# Mutating a minibinder against a Butyrivibrio DUF1934 protein

The target was a DUF1934 domain-containing protein from Butyrivibrio: MEKKANITVIGIHDRGESSPDTIESKGTCTWDVTDDGTNVIKGDEAKDESGEMVTTSFRITPTRIKMVRKGSFASVMVFEKGVDHVSTYNTPYGAMDMKVKTDILEVTEEKDHLCAHVKYVLEMDGQVTSNSDIKIDIESI

The starting minibinder was: MKMTEEDYAFAQFAIALYRRWKRAQGDDEVDADEMIAFMERLAEEFPELRAKTLKSIEYVRARR

Computed backbone of the complex, before any changes:
């Protein structure tokens, strides 16, 4: 059953500097639950700097979160506790890996409220880039 | 500036790519203006990455 919801995503990214980067986004989304119990969250479409329609969606279970951005350049991040997920990008300077190492994934599922909390390490080109903490809050309207 | 968590990850990727390019030059010194110029070139050479790369430039400028 698909319903409208408010979504808030707050990321705190510690890069080893004096203060972390904080990224907050708020918006609306649709929230649907599949037959197998996966929460499918689709954000509203928006235009990027090139004028292409872009959406961000999440697929959330108690053990796995997949975050997908669709548009002119599609991208994927996967969070799964104890599992390293690697995305490889071809570049003019060779192939480069982005690795996500998830330490904590906690999901609270209620009828009208879905919360997810992820702590992970981001590695780029074999180097630790950040220790990150993301909270996703979804509340039906 | 409106930035998703995926945009943030890409910004870190673009920074890492600049650092790889610098190491190939025998230099590990990060310079914000040089990094922005590098990203501008990346956006020109790879149109499919342009939108994400422009957001990365905004990210770097904000932390100058």
């Amino acid at each position: 059953m698909e319903k409208k919801a408010n979504i808030t995503v707050i990321g705190i990214h510690d890069r080893g500097e004096s203060s972390p980067d904080t990224i907050e986004s708020k918006g609306t989304c649709t929230w649907d639950v599949t037959d197998d119990g996966t929460n499918v969250i689709k954000g509203d479409e928006a235009k990027d700097e090139s004028g292409e329609m872009v959406t961000t969606s999440f697929r959330i279970t108690p053990t796995r979160i997949k975050m997908v951005r669709k548009g002119s350049f599609a991208s994927v991040m996967v969070f799964e506790k104890g599992v390293d997920h690697v995305s490889t990008y071809n570049t003019p300077y060779g192939a480069m890996d982005m690795k996500v190492k998830t330490d904590i994934l906690e999901v609270t599922e209620e009828k009208d409220h879905l919360c997810a909390h992820v702590k992970y390490v981001l590695e780029m080109d074999g180097q630790v880039t950040s220790n990150s903490d993301i909270k996703i809050d979804i509340e039906s309207i | 500036m409106k930035m998703t968590e995926e945009d943030y990850a890409f910004a870190q990727f673009a920074i890492a790519l600049y650092r790889r390019w610098k190491r190939a030059q025998g230099d590990d010194e990060v310079d914000a203006d040089e990094m922005i110029a590098f990203m501008e070139r990346l956006a020109e050479e790879f149109p499919e990455l342009r939108a994400k790369t422009l957001k990365s430039i905004e990210y770097v400028r904000a932390r100058r």

All structures and outcomes here were computed from predicted interfaces, and none was measured.

## 1. Glutamine 12 to tyrosine

The binder's Gln12, in helix 1, rested against target Leu122, Met124 and Thr129. Relative to the starting design, tyrosine made the predicted interaction much weaker. The ring kept target Thr129 but traded the hydrophobic pair for Arg15, and binder Glu5 lost contacts too. Its bulk may have unseated the helix.

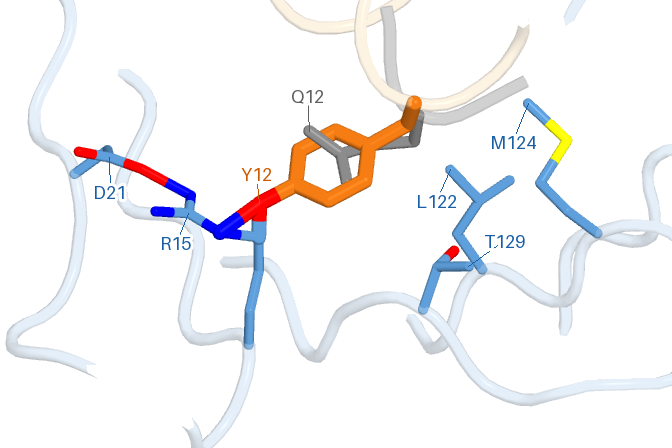
Glutamine 12 (gray) to tyrosine (orange), with target Arg15, Leu122, Met124 and Thr129 in blue. Here and below, any dashes link polar atoms that lie close in one sampled model; only those that persist from model to model count as bonds in the text.

## 2. Mutations at 4, 8, 12 and 58

This mutant changed threonine 4 to asparagine, tyrosine 8 to lysine, glutamine 12 to leucine and glutamate 58 to tyrosine. On the target, the old residues respectively met Arg69, the His13/Asp21/Ile23 patch, the Leu122 patch and Glu49. Predicted binding afterward was sharply reduced. No reliable pose emerged, so contacts could not explain the loss.

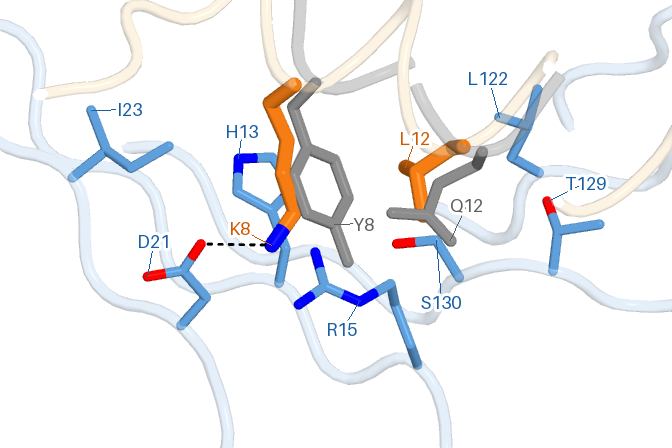
Tyrosine 8 to lysine and glutamine 12 to leucine, with target His13, Asp21, Ile23 and Leu122.

## 3. Lysine 52 to leucine

Binder Lys52, in helix 3, touched target Phe73, hydrogen-bonded to Ser75 and sat near the positive Arg69. Introducing leucine increased the predicted affinity, and this mutant became the running best. Leucine lay against both Arg69 and Phe73. Relief from charge repulsion probably outweighed the lost hydrogen bond.

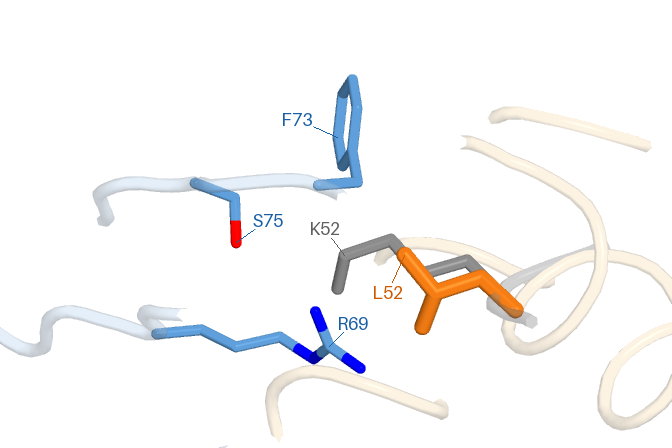
Lysine 52 to leucine, with target Arg69, Phe73 and Ser75.

## 4. Mutations at 5, 17, 48 and 50

The mutations were glutamate 5 to serine, leucine 17 to glutamine, glutamate 48 to glutamine and arginine 50 to leucine. Binder Glu5 had hydrogen-bonded to target Gly11 and His13, and Leu17 had touched target Thr91, Tyr93 and Met96. The other two lay by target Ser72 and Ser50.

The mutant showed a large loss in computed affinity. Its placement was uncertain, leaving the cause unresolved.

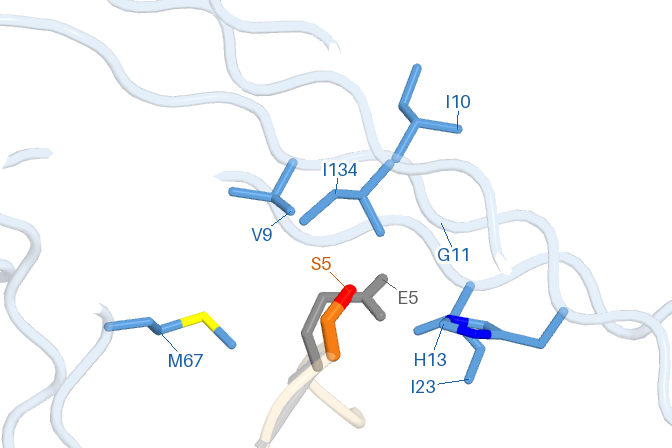
Glutamate 5 to serine, with target Gly11, His13, Met67 and Ile134.

## 5. Glutamate 5 to tyrosine

Besides making hydrogen bonds, binder Glu5 leaned on target Met67 and Ile134. Tyrosine was predicted to weaken binding. It touched target His13, Met67 and Met77 and bonded to Tyr120, but binder residues 6, 8 and 12 lost contacts. The rigid ring seemed to fit at its neighbors' expense.

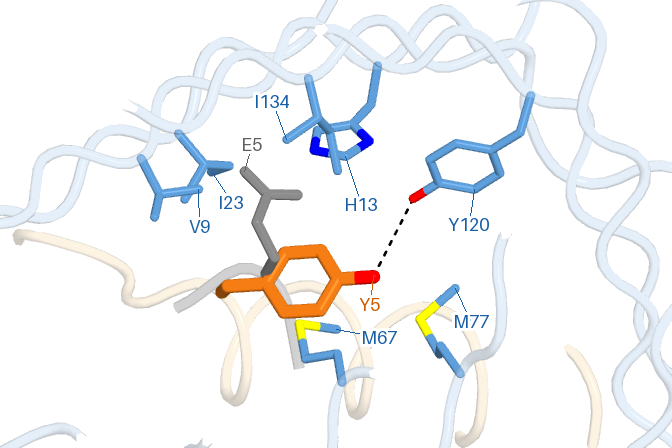
Glutamate 5 to tyrosine, with target His13, Met67, Met77 and Tyr120.

## 6. Glutamate 48 to aspartate

Binder Glu48, in helix 3, hydrogen-bonded through its backbone to target Ser72. Compared with the running best, aspartate left the modelled interaction about as strong. The bond survived, as expected when the main chain does the work.

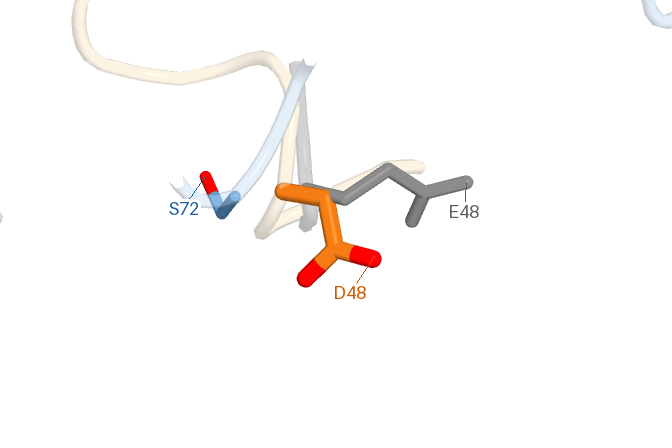
Glutamate 48 to aspartate, with target Ser72.

## 7. Leucine 49 to phenylalanine

Binder Leu49, also in helix 3, sat against target Phe73. Predicted binding after the mutation was essentially unchanged. The new ring met the same partner, so its extra size apparently added little.

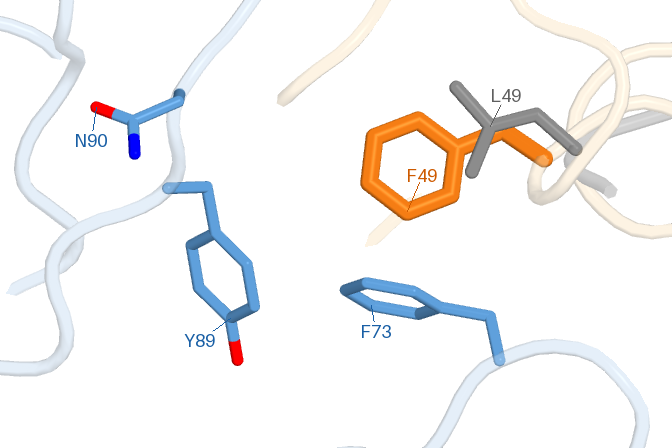
Leucine 49 to phenylalanine, with target Phe73, Tyr89 and Asn90.

## 8. Glutamate 48 to serine

The running best still carried Glu48 and its backbone bond to target Ser72. Introducing serine left the predicted affinity about the same. The bond persisted, suggesting that side-chain length and charge mattered little here.

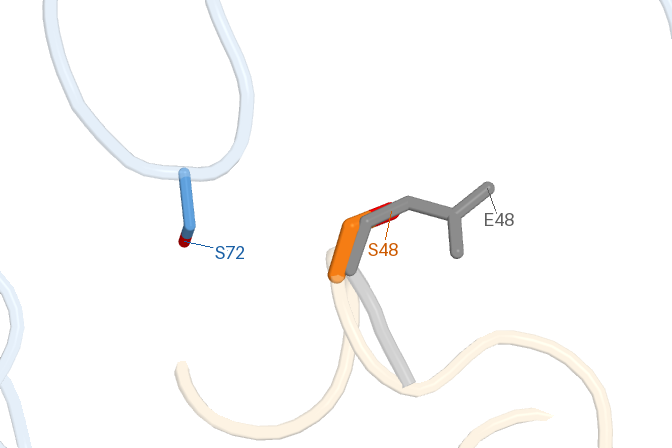
Glutamate 48 to serine, with target Ser72.

## 9. Mutations at 5, 42, 48 and 52

This mutant combined glutamate 5 to tyrosine, leucine 42 to threonine, glutamate 48 to glutamine and leucine 52 to tryptophan. Binder Leu42, in helix 2, had no stable partner, while the others' partners included target His13, Ser72 and Arg69, respectively.

The result was a large loss in predicted affinity. Binder Tyr5 retained only target Met67, and Trp52 kept target Phe73 but lost Arg69. Tyr5 had been unfavorable alone and may have contributed again.

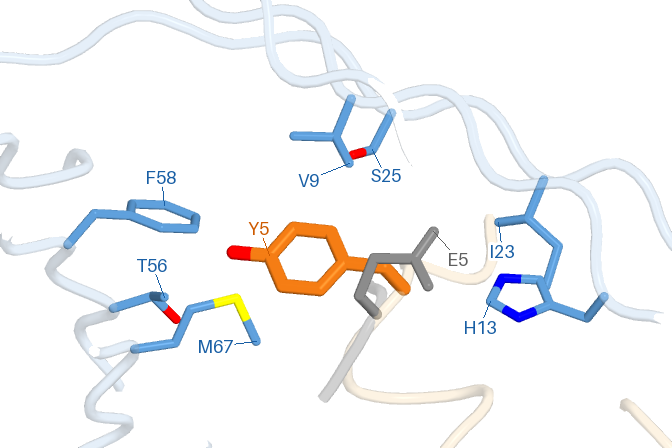
Glutamate 5 to tyrosine, with target His13, Phe58 and Met67.

## 10. Leucine 49 to arginine

Binder Leu49 offered target Phe73 a purely hydrophobic surface. Arginine was predicted to leave binding roughly unchanged. It also lay on Phe73, its long hydrocarbon stem plausibly standing in for leucine.

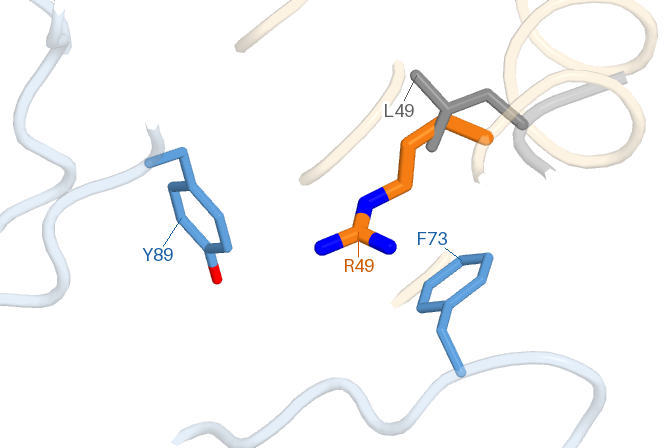
Leucine 49 to arginine, with target Phe73 and Tyr89.

## 11. Tyrosine 8 to serine

Binder Tyr8, in helix 1, covered target His13, Asp21 and Ile23 and hydrogen-bonded to Asp21. Against the running best, serine made the predicted interaction far weaker. It bonded to target Arg15 but gave up that patch, and nearby binder residues lost contacts. A small polar group apparently could not replace a broad ring.

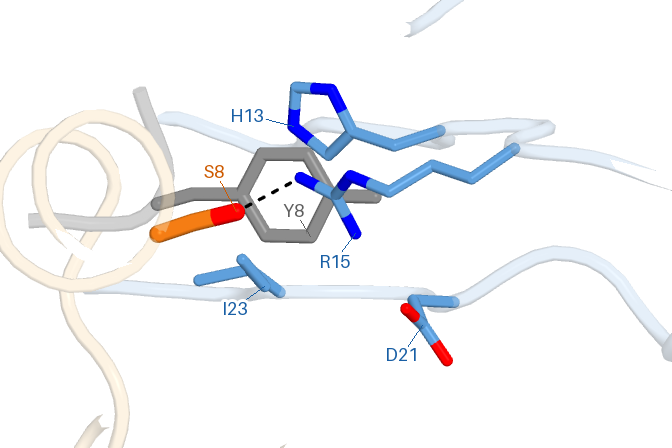
Tyrosine 8 to serine, with target His13, Arg15, Asp21 and Ile23.

## 12. Phenylalanine 13 to methionine

Binder Phe13, in helix 1, nestled among target Tyr89, Thr91, Met96 and Met124. Modelled binding after the swap was about the same. Methionine kept all but Thr91, suggesting that hydrophobic bulk mattered more than aromaticity.

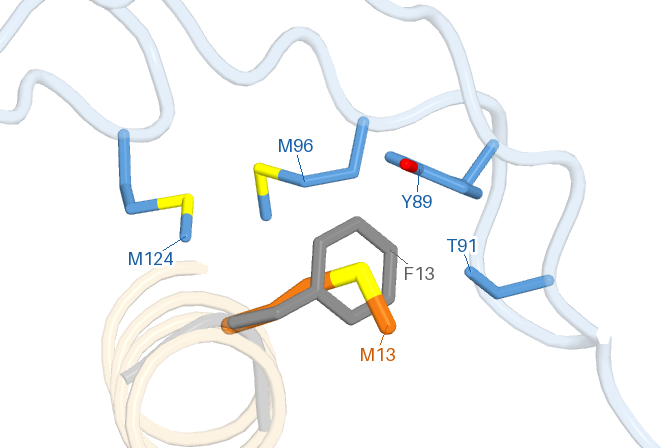
Phenylalanine 13 to methionine, with target Tyr89, Thr91, Met96 and Met124.

## 13. Glutamate 5 to methionine

Binder Glu5 bonded to target His13 and the Gly11 backbone while touching Met67 and Ile134. Introducing methionine barely moved the predicted affinity. The bonds disappeared, but methionine reached target Val9, Met67, Phe79 and Ile134. Hydrophobic contact from a flexible chain probably compensated.

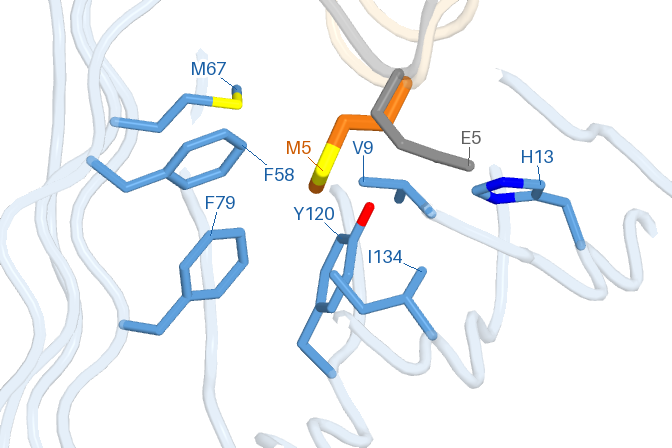
Glutamate 5 to methionine, with target Val9, Met67, Phe79 and Ile134.

## 14. Mutations at 5, 13, 16 and 23

Glutamate 5 to methionine came with phenylalanine 13 to glutamine, alanine 16 to aspartate and arginine 23 to glutamine. Binder Glu5 had bonded to target His13, Phe13 and Ala16 had shared target Met96 and Met124, and Arg23 had formed a salt bridge with target Asp125.

This mutant suffered a large drop in computed affinity. It adopted a different pose, with Met5 on target Gln127, Gln13 on target Met124, and positions 16 and 23 disengaged. Polar groups facing the target's methionines and the missing salt bridge were both plausible causes.

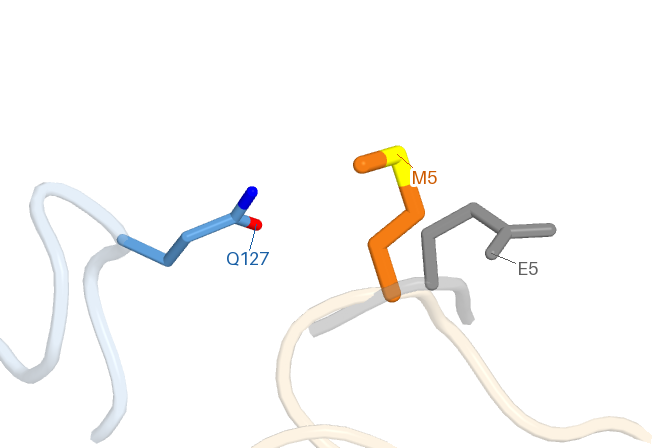
Glutamate 5 to methionine, with target Gln127 and the old binder laid onto the new pose.

## 15. Mutations at 8, 16, 48 and 59

The mutations were tyrosine 8 to histidine, alanine 16 to valine, glutamate 48 to glutamine and tyrosine 59 to phenylalanine. Both binder tyrosines had hydrogen-bonded to target Asp21, while Ala16 met target Met96 and Met124, and Glu48 met target Ser72.

The combination was predicted to weaken binding greatly. Binder His8 and Phe59 contacted target Arg15 instead of Asp21, and Val16 additionally touched target Asp125. Releasing Asp21 may have hurt, though no mutation was isolated.

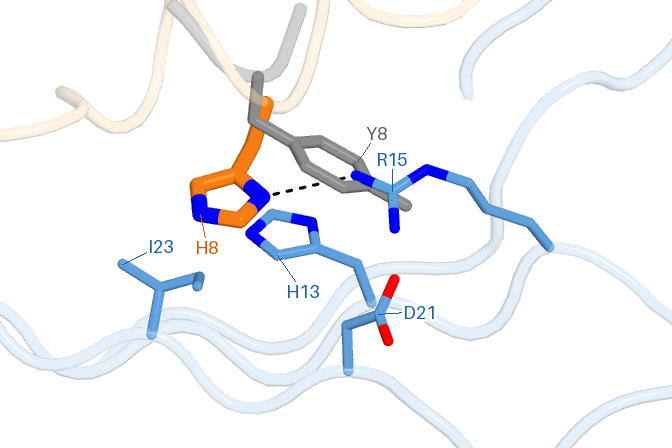
Tyrosine 8 to histidine, with target His13, Arg15, Asp21 and Ile23.

## 16. Mutations at 6, 7, 8 and 16

This mutant changed glutamate 6 to asparagine, aspartate 7 to glutamate, tyrosine 8 to phenylalanine and alanine 16 to glutamine, all in helix 1. Binder Glu6 had touched target Thr56, Met67 and Arg69, and Asp7 had grazed that arginine. Tyr8 covered the target's His13 patch, and Ala16 its Met96 and Met124.

Together, the mutations made the predicted interaction stronger, and they joined Leu52 in the running best. The pose shifted. Binder Asn6 bonded to target Asp48 and touched Val54, while Glu7 bonded to target Ser50 and the backbone of Glu49 and Ser50. Binder Phe8 kept its patch, and Gln16 added target Thr129.

The new hydrogen bonds may have outweighed both Glu7's closeness to the target's negative Asp48 and Glu5's departure from target Gly11, Met67 and Ile134. No single mutation could be credited.

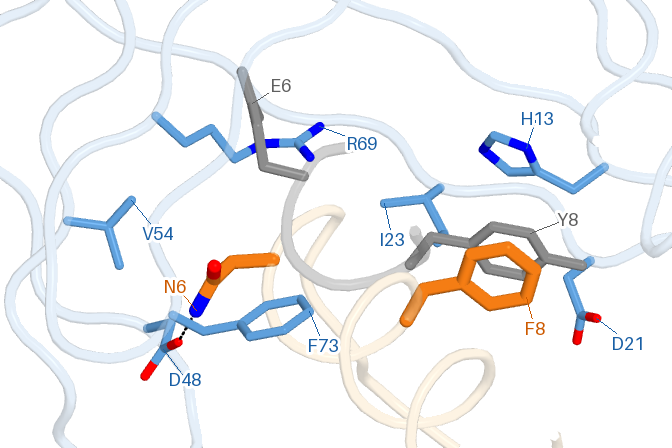
Tyrosine 8 to phenylalanine and glutamate 6 to asparagine, with target His13, Asp21, Ile23, Asp48 and Val54.

## 17. Mutations at 12, 13, 20 and 53

The mutations were glutamine 12 to tryptophan, phenylalanine 13 to serine, arginine 20 to asparagine and threonine 53 to tryptophan. On the target, the old residues respectively bonded to Arg15, filled the hydrophobic patch around Met96, paired with Asp125 and bonded to Tyr93.

Predicted binding afterward fell steeply, and no dependable pose emerged. Losing hydrophobic bulk and a salt bridge while adding large rings could have been responsible.

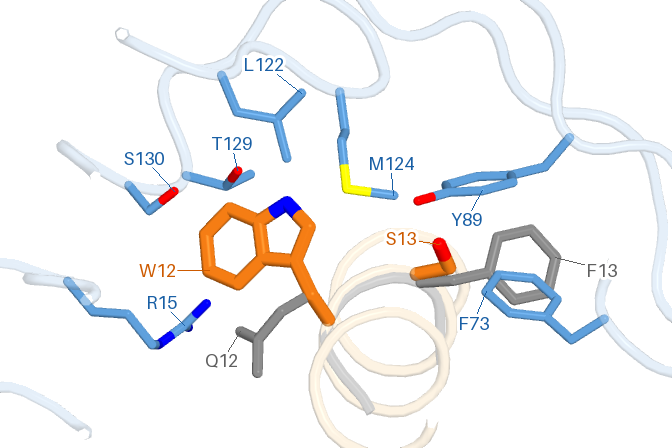
Phenylalanine 13 to serine and glutamine 12 to tryptophan, laid onto the earlier design's pose, with target Arg15, Phe73, Tyr89 and Met124.

## 18. Mutations at 6, 7, 8 and 52

This mutant returned asparagine 6 to glutamate, glutamate 7 to aspartate, phenylalanine 8 to tyrosine and leucine 52 to lysine. Binder Asn6 and Glu7 had held the target's Asp48 to Ser50 stretch, Phe8 its His13 patch, and Leu52 its Glu52.

Introducing these reversions greatly decreased the predicted affinity. The pose shifted and contacts like the original ones returned, with binder Asp7 salt-bridged to target Arg69 and binder Lys52 beside that same positive charge. Only Gln16 now differed from the start, so it apparently could not sustain the gain alone.

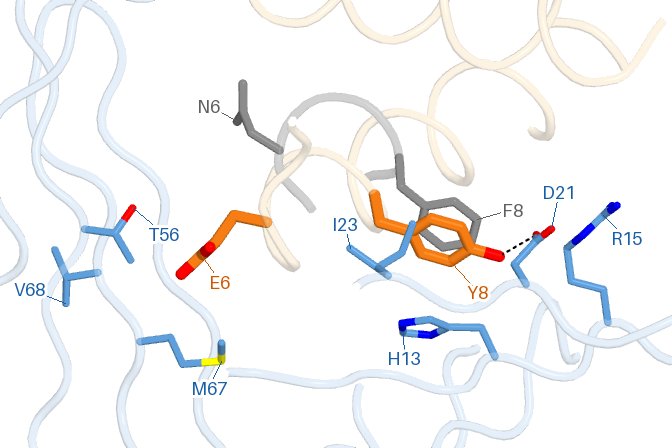
Phenylalanine 8 to tyrosine and asparagine 6 to glutamate, with target His13, Asp21, Ile23 and Met67.

## The final design

The overall best was mutant 16, carrying Asn6, Glu7, Phe8, Gln16 and Leu52. It had a confidently modelled interface and was predicted to bind far better than the start.

Its sequence was: MKMTENEFAFAQFAIQLYRRWKRAQGDDEVDADEMIAFMERLAEEFPELRALTLKSIEYVRARR

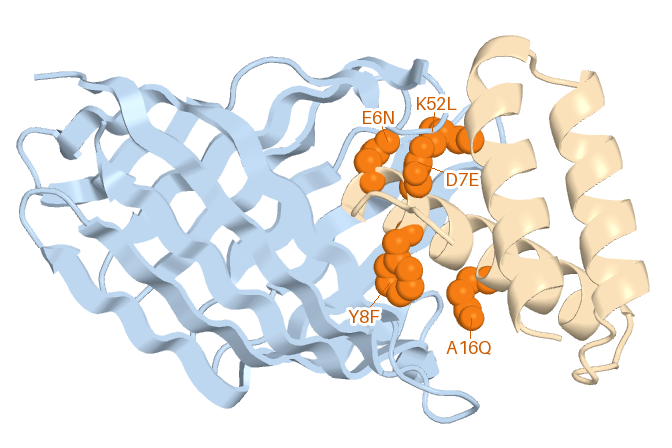
The final complex, with the target pale blue, the binder pale orange and side chains that differ from the start as orange spheres.

## What this target wants from a binder

The predictions favored an interface carried mainly by helix 1. Position 8 suited a broad ring, tyrosine or phenylalanine, over target His13, Asp21 and Ile23. Position 13 suited a large hydrophobic side chain against target Tyr89, Met96 and Met124. Binder Asn6 and Glu7, favored as part of a group, hydrogen-bonded to the target's Asp48 to Ser50 stretch. In helix 3, leucine was preferred to lysine at 52.

The best design also kept Arg20 and Arg23 paired with target Asp125, Tyr59 and Arg63 on target Asp21, and Leu17 against target Tyr93 and Met96, although none was tested alone. In the earlier pose, binder positions 48 and 49 tolerated varied side chains, and position 5 accepted flexible glutamate or methionine.

The predictions argued against tyrosine at binder positions 5 or 12, a small polar residue at 8, and positive charge at 52 beside target Arg69. Less certainly, since the evidence came from combined mutations, they also disfavored polar replacements at 13 and 17.